# Designing a nanobody against RprY

The target is the transcriptional regulatory protein RprY from Bacteroidota, possibly a single domain of it: MKSLSKLSPKENELLRLLALHENDLMPRDLALNKIWKDDNYFTSRSMDVYIAKLRKYLKDDERVEIVNIHGEGFRLITNREDEYI

The starting nanobody, numbered sequentially along its chain: QVQLVESGGGSVQAGGSLRLSCAASGYIFNVQTMGWFRQAPGKEREGVAALLTVLRRRYYADSVKGRFTVSLDNAKNTVYLQMNSLKPEDTALYYCAASLLLGKLRLNPETYDYWGQGTQVTVSA

The predicted pose of the binder on its target:
């Protein structure tokens, strides 16, 4: 159960890299080389799985979205406006 | 294991300001959310503010809107709560808390894994 509520090391590293490029392109090759230490067909497929997991974790936050920039990478779109509850 | 140590509490007259600090240590790489909570005598613990450490999104209780600001100094692994325009109803024991959960955690104390010992804030009329 705890694994469903916590990020794995690669998920955490990927989220942090996306946030470093917040609202800009995180290039696919940059992420693969930095986090997976290799850029090939298998690591590319692995990263896509991790992106899907991060999207799932963030799906209920309407102000946060990970979008695919076709052929180039991903972009974390976020609004840092404070939220009152 | 994460350790949290609050400081900066004290007594102040209404309208005054205080800044609370929460120094975090241990395995903090996995901490996704830091929160501030408070508990007045005879009341339930309530969420005051929270910060997503990676996404930098901030959440506040409506009761502190425009008066309190949460922030993070990554170099010092320290979260702050700047409290301005303090009111007697802000009097409480203030706790820092940390959560390993990512997502819509908000100000729900049940989702926080680690807690500090608390620092007292007293606001006199």
């Amino acid at each position: 159960m705890k694994s469903l509520s916590k990020l794995s090391p690669k998920e955490n590293e990927l989220l942090r890299l996306l946030a470093l490029h917040e609202n800009d392109l995180m290039p696919r090759d940059l992420a693969l080389n930095k986090i997976w230490k290799d850029d090939n067909y298998f690591t590319s497929r692995s990263m896509d799985v991790y992106i899907a997991k991060l999207r799932k974790y963030l799906k209920d936050d309407e102000r946060v979205e990970i979008v695919n920039i076709h052929g180039e990478g991903f972009r974390l779109i976020t609004n840092r406006e404070d939220e009152y509850i | 294991q994460v350790q949290l140590v609050e400081s900066g509490g004290g007594s102040v007259q209404a309208g005054g300001s205080l800044r609370l600090s929460c120094a975090a240590s241990g395995y903090i790489f996995n901490v996704q959310t830091m929160g501030w909570f408070r508990q007045a005598p005879g009341k339930e613990r309530e969420g005051v503010a929270a910060l997503l450490t990676v996404l930098r999104r901030r959440y506040y209780a409506d009761s502190v809107k425009g008066r309190f600001t949460v922030s993070l100094d990554n170099a010092k692994n320290t979260v702050y709560l700047q409290m301005n325009s303090l009111k007697p109803e802000d009097t409480a024991l203030y706790y820092c808390a940390a959560s390993l959960l990512l997502g819509k955690l908000r100000l729900n104390p049940e989702t926080y894994d680690y807690w500090g010992q608390g620092t007292q804030v007293t606001v006199s009329a």

All structures and binding changes here are computational predictions, and none has been checked by measurement.

## Design 1

Problem: What does p.Val54Ile + p.Leu100Asn do to the starting nanobody, our baseline?

Solution: Computed binding goes down. In the baseline, CDR2's Val54 rests against target Leu15 and Arg16, while CDR3's Leu100 only grazes target Ser5 and Lys6. The variant cannot be placed reliably, so contacts offer no explanation.

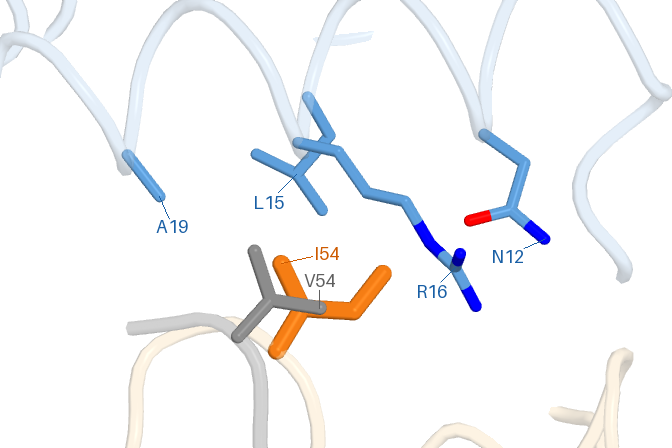
p.Val54Ile near target Leu15 and Arg16, with the old side chain gray, the new one orange and target residues blue. The close-ups each come from a single predicted structure, whose polar contacts are dashed; the text goes by what most predictions agree on, which may be fewer bonds.

## Design 2

Problem: How does p.Phe29Leu + p.Leu55Phe + p.Arg106Thr fare?

Solution: Predicted binding is much weaker, with no trustworthy pose. CDR1's Phe29 lay against target Asn12 and Arg16, Leu55 met target Val64, and Arg106 had no lasting partner. Losing one aromatic ring or fitting in another could be responsible.

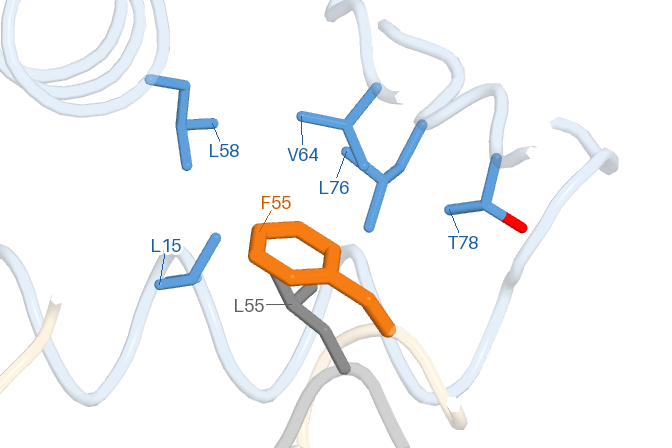
p.Leu55Phe among target Leu15, Leu58, Val64 and Leu76.

## Design 3

Problem: What follows from p.Leu102Asn + p.Gly103Val + p.Asp113Tyr in CDR3?

Solution: The design is far inferior by the score, and its position is uncertain. Leu102 covered target Leu7 and Leu58, a greasy patch that probably suits polar asparagine poorly. Gly103 only brushed target Tyr57, and Asp113 made no steady contact.

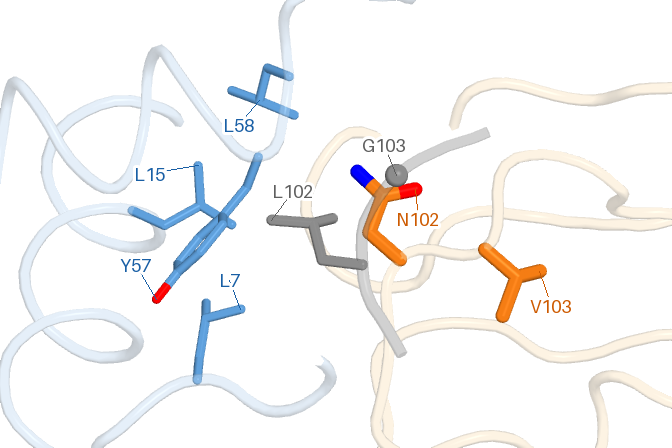
p.Leu102Asn + p.Gly103Val overlaid on the earlier pose, near target Leu7, Tyr57 and Leu58.

## Design 4

Problem: What happens with p.Arg57Leu + p.Leu100Gly + p.Arg106Met?

Solution: Computed binding goes up sharply, making this the new baseline. Arg57 formed salt bridges with target Asp61 and Glu83 but sat near positively charged target Arg63. Leu57 instead packs against target Arg63, Val64 and Arg80, and its neighbors Leu55 and Arg58 gain backbone hydrogen bonds.

Relief of charge repulsion may help, since leucine can lie along an arginine's hydrocarbon stem. Positions 100 and 106 barely engage the target before or after, though their contribution cannot be excluded.

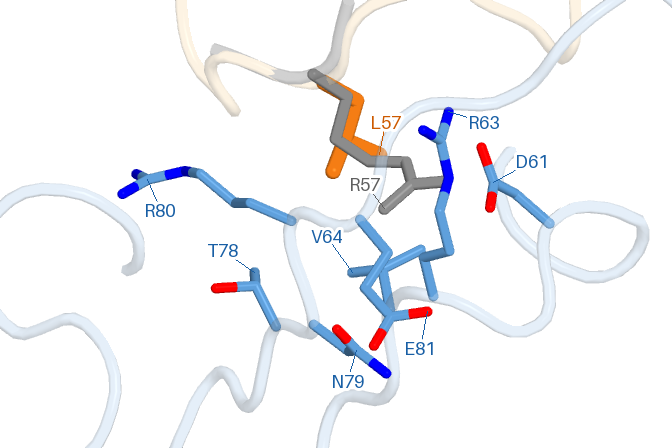
p.Arg57Leu beside target Asp61, Arg63, Val64 and Arg80.

## Design 5

Problem: What is the effect of p.Arg56Trp + p.Lys104Asn?

Solution: This design is predicted to bind much more weakly. Trp56 packs on target Arg80 as arginine did. Asn104 hydrogen-bonds to target Asp60 but lacks lysine's salt bridge to target Glu83, and binder residues 58 to 60 lose contacts with target Asp82 and Glu83. This acidic area may need a positive partner.

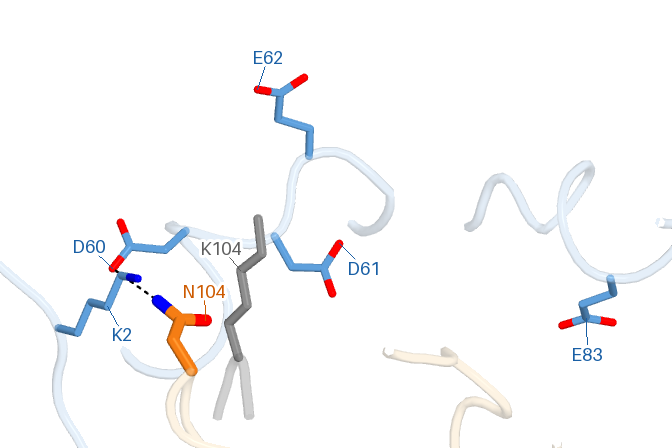
p.Lys104Asn near target Lys2, Asp60 and Glu83.

## Design 6

Problem: Where does p.Phe29Ser + p.Leu57Met lead?

Solution: Computed binding falls steeply. Met57 keeps leucine's contacts and adds target Thr78. Ser29 retains a backbone hydrogen bond to target Asn12 but loses the one to Arg16, along with the ring's packing on both. The missing ring is the likelier cause.

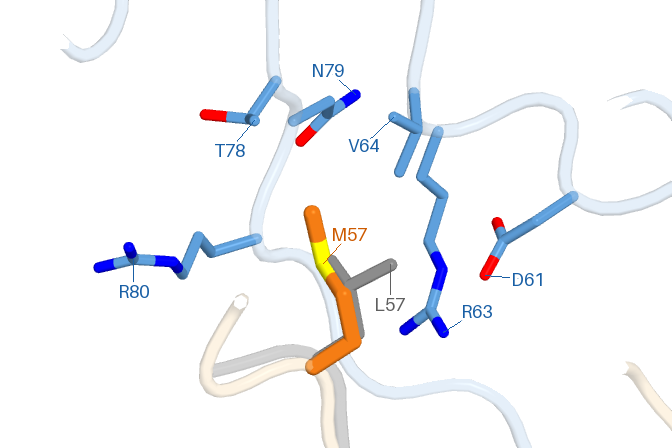
p.Leu57Met beside target Arg63, Val64, Thr78 and Arg80.

## Design 7

Problem: How does CDR3 respond to p.Leu101Phe + p.Lys104Arg?

Solution: Predicted binding is weaker. Phe101 adds target Ser5 to leucine's contacts with Leu4 and Lys6. Arg104 keeps the salt bridge to target Glu83 and also reaches Asp61. These richer contacts do not explain the decline.

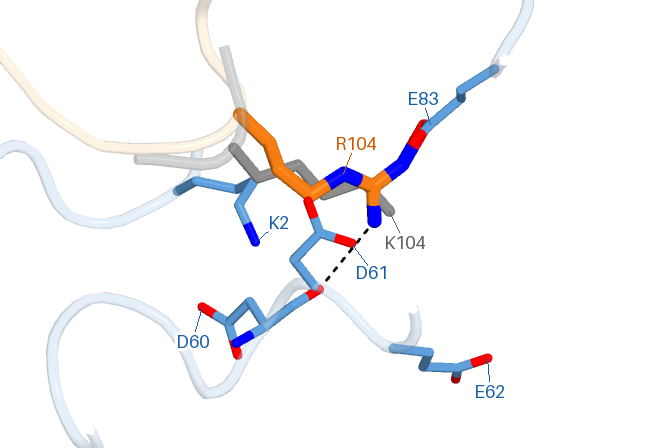
p.Lys104Arg near target Asp60, Asp61 and Glu83.

## Design 8

Problem: What does p.Leu55Val + p.Gly100Asn bring?

Solution: The design is superior by the score and becomes the baseline. Leu55 touched target Leu58 and Leu76 and hydrogen-bonded through the backbone to Arg80; the shorter Val55 rests on target Leu15 instead. Asn100, like glycine, stays peripheral. Binder Val31 gains a backbone hydrogen bond to target Arg16, and Leu57 reaches target Asp61. The benefit may lie in this resettling.

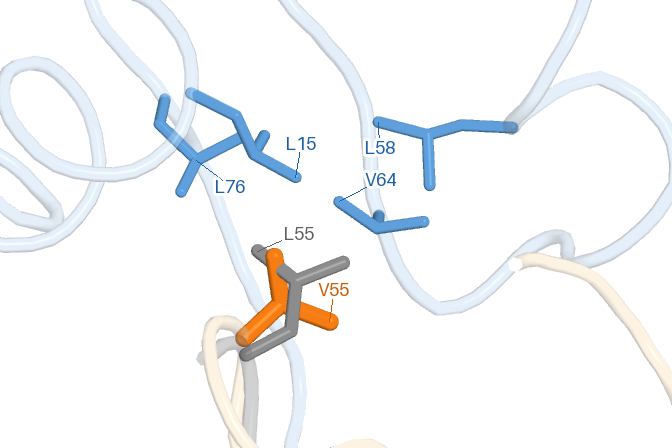
p.Leu55Val among target Leu15, Leu58, Val64 and Leu76.

## Design 9

Problem: What comes of p.Arg56Glu + p.Leu102Met + p.Leu105Val?

Solution: Computed binding drops a long way. Glu56 removes a like-charge pairing with target Arg80 but hardly touches it, whereas arginine packed there. Met102 trades target Leu58 for Leu15, and Val105 largely loses leucine's contact with target Leu4. Poorer packing plausibly outweighs any electrostatic gain.

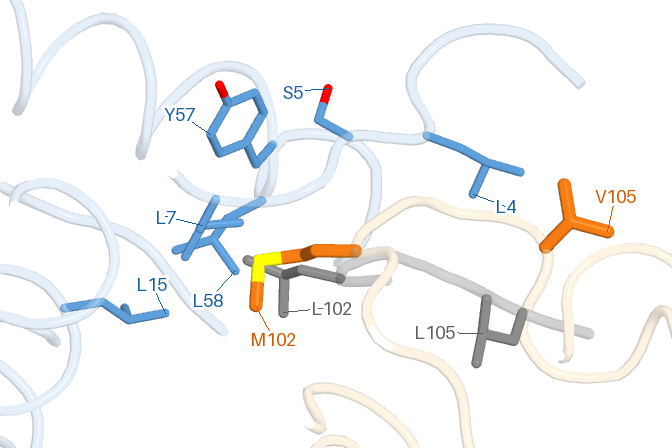
p.Leu102Met + p.Leu105Val near target Leu4, Leu7, Leu15 and Leu58.

## Design 10

Problem: How does p.Val31Phe + p.Leu57Phe + p.Leu101Gln compare?

Solution: It is far inferior by the score, and no dependable pose emerges. Val31's backbone bonded to target Arg16, Leu57 sat between target Arg63 and Arg80, and Leu101 met target Leu4 and Lys6. Crowding by the rings or added polarity at 101 could be to blame.

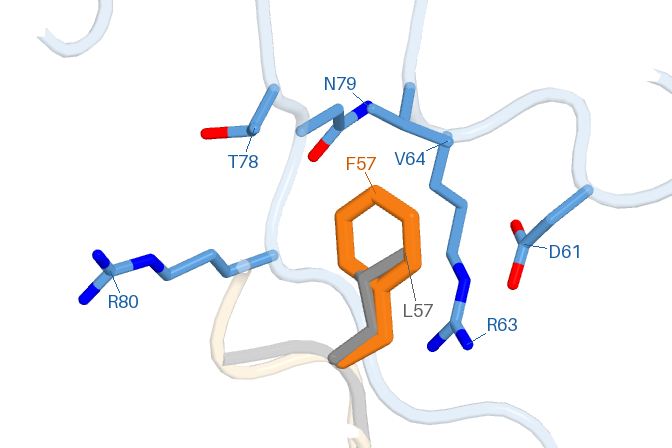
p.Leu57Phe overlaid on the earlier pose, near target Arg63, Val64 and Arg80.

## Design 11

Problem: What does p.Ile28Phe + p.Leu57Pro + p.Arg58His change?

Solution: Predicted binding is far weaker, and the complex cannot be modelled confidently. Ile28 only skimmed target Arg16, but Arg58 made a salt bridge to target Asp82 and paired backbones with Glu83. Histidine is shorter and mostly neutral, and proline in place of Leu57 may distort the adjoining backbone.

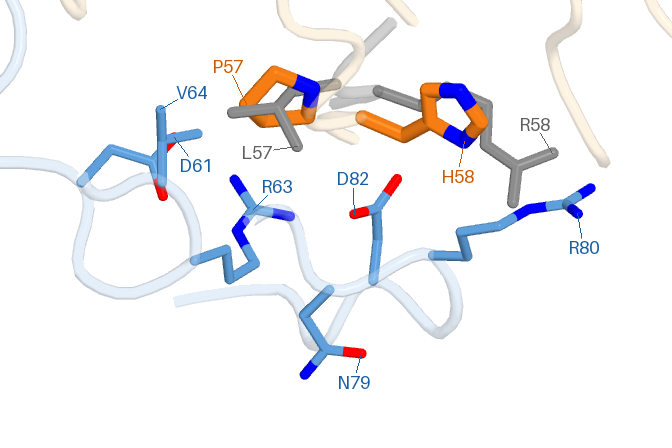
p.Leu57Pro + p.Arg58His near target Arg63, Arg80 and Asp82.

## Design 12

Problem: What results from p.Val54Ile + p.Val55Leu + p.Tyr59Gly in CDR2?

Solution: The design is predicted to bind more tightly and takes over as the baseline. Ile54 keeps valine's contacts with target Leu15 and Arg16. Leu55 leaves target Leu15 for Leu58, Val64 and Leu76, and both it and Arg56 form backbone hydrogen bonds to target Arg80. Gly59 gives up tyrosine's hydrogen bond to target Asp61 and its packing on Glu83.

Removing tyrosine may let the loop seat better, though no replacement is isolated. Ile54 and Asn100, unfavorable together in design 1, now coexist, so context evidently matters.

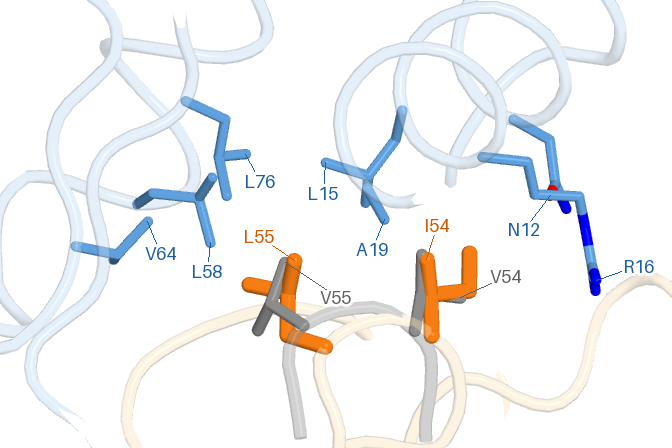
p.Val55Leu + p.Val54Ile near target Leu15, Arg16, Leu58, Val64 and Leu76.

## Design 13

Problem: What does p.Ile54Glu + p.Arg56Glu + p.Leu57Phe do?

Solution: Computed binding goes down heavily, leaving no credible pose. Glutamates might seem to complement target Arg16 and Arg80, but Ile54 also covered target Leu15, where a charge is probably costly. Arg56's backbone bond to target Arg80 and Leu57's packing on Arg63 and Arg80 may be disturbed too.

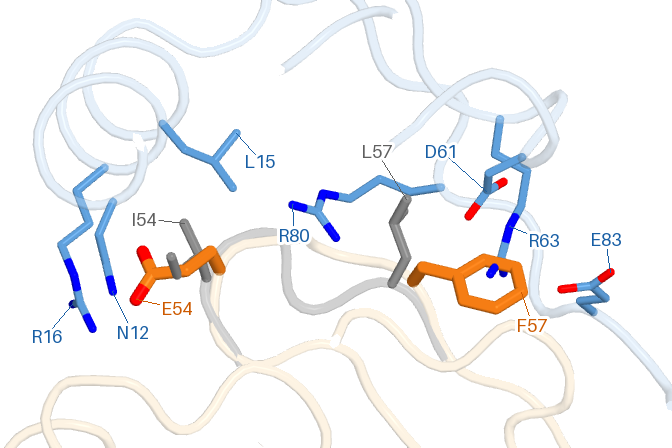
p.Leu57Phe + p.Ile54Glu overlaid on the earlier pose, near target Leu15, Arg16, Arg63 and Arg80.

## Design 14

Problem: How does p.Asn30Ser + p.Leu57Arg + p.Lys104Arg perform?

Solution: It is predicted to bind more weakly. Position 30 still just grazes target Asn12. Arg57 recovers salt bridges to target Asp61 and Glu83, along with the like charge of Arg63 nearby. Arg104 loses lysine's bridges to target Glu62 and Glu83 and sits close to Lys2, while binder Leu55 slips off target Val64 and Leu76. Repulsion and lost packing may outweigh the new bridges.

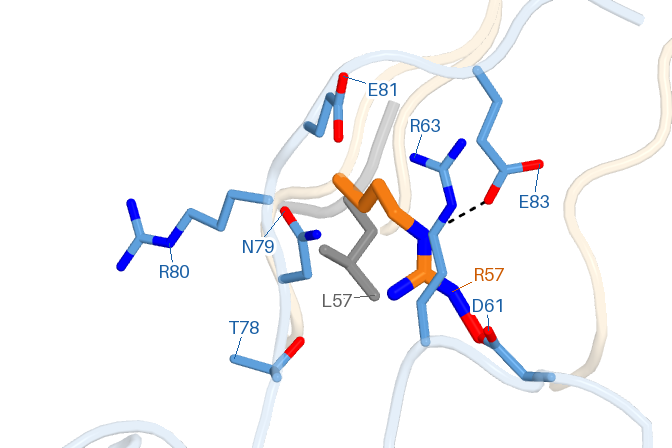
p.Leu57Arg beside target Asp61, Arg63, Arg80 and Glu83.

## Design 15

Problem: What is the result of p.Phe29Met + p.Leu101Ser?

Solution: Predicted binding is much weaker. Met29 keeps only a backbone hydrogen bond to target Arg16, without the ring's packing on Asn12 and Arg16. Ser101 scarcely touches the target, where leucine covered Leu4, Ser5 and Lys6. Both losses probably matter.

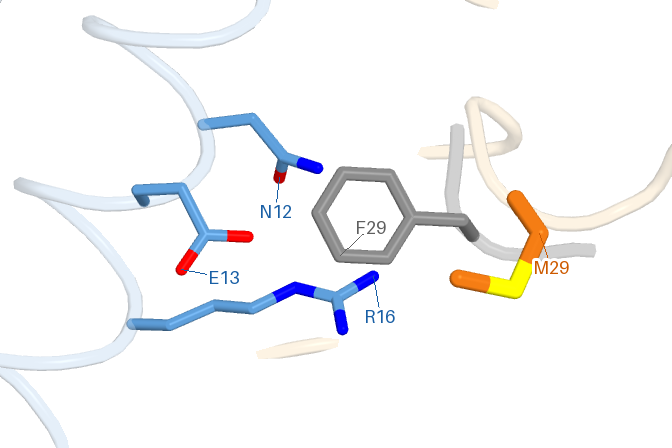
p.Phe29Met near target Asn12, Glu13 and Arg16.

## Design 16

Problem: How does p.Phe29Thr + p.Arg58Asp turn out?

Solution: By the score, it is far inferior. Thr29 preserves phenylalanine's backbone hydrogen bonds but not its packing. Asp58 loses the salt bridge to target Asp82 and the backbone pairing with Glu83, and binder Tyr60 stops packing on target Asp82 and Tyr84. A negative charge likely fits this acidic stretch badly.

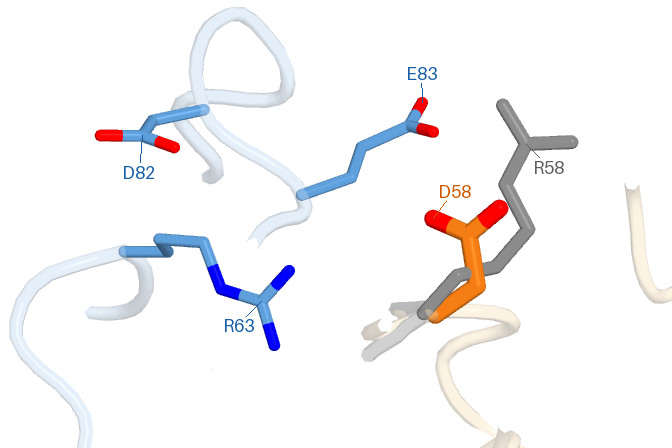
p.Arg58Asp near target Arg63, Asp82 and Glu83.

## Design 17

Problem: What happens with p.Asn30Thr + p.Gly103Asn + p.Leu107Thr?

Solution: Computed binding goes down substantially. Thr30 stays marginal, and Asn103 packs on target Leu4, which glycine only brushed. Thr107 loses leucine's contact with target Ile85. Binder Leu102 also leaves target Leu58, and Lys104 loses its bridge to target Glu83, suggesting that CDR3 shifts.

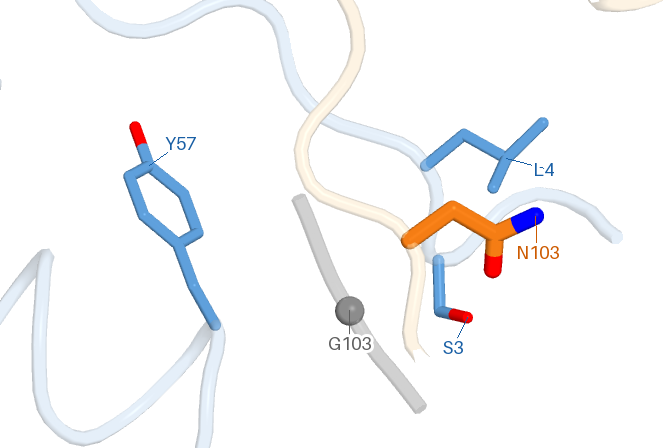
p.Gly103Asn near target Ser3, Leu4 and Tyr57.

## What RprY wants from a binder

The best overall is design 12, which carries p.Val54Ile + p.Arg57Leu + p.Tyr59Gly + p.Leu100Asn + p.Arg106Met relative to the start. It has a confidently modelled interface and much stronger predicted binding.

Its sequence is: QVQLVESGGGSVQAGGSLRLSCAASGYIFNVQTMGWFRQAPGKEREGVAALLTILRLRGYADSVKGRFTVSLDNAKNTVYLQMNSLKPEDTALYYCAASNLLGKLMLNPETYDYWGQGTQVTVSA

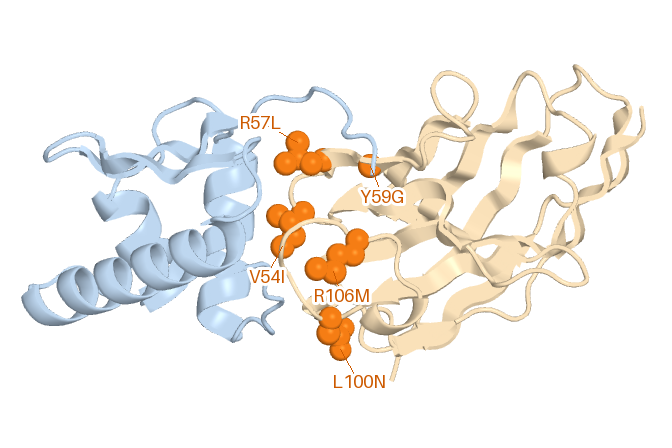
The final complex, with the target pale blue, the binder pale orange and side chains that differ from the start as orange spheres.

Because replacements came in groups, single-position preferences are inferences. In CDR1 and CDR2, the predictions favor Phe29's ring against target Asn12 and Arg16, aliphatic side chains at 54 and 55 on the target's leucine-rich patch, and neutral Leu57 between target Arg63 and Arg80. They also favor Arg58 facing target Asp82, with its backbone and Tyr60's paired along the target's tail.

In CDR3, they favor leucines at 101, 102 and 107, covering target Leu4, Leu7, Leu58 and Ile85, a glycine at 103, and Lys104 reaching target Glu62 and Glu83.

They disfavor losing the ring at 29, acids at 54, 56 or 58, phenylalanine, proline or arginine at 57, and polar substitutes for those CDR3 leucines. On this target, adding salt bridges or contacts does not by itself ensure stronger predicted binding.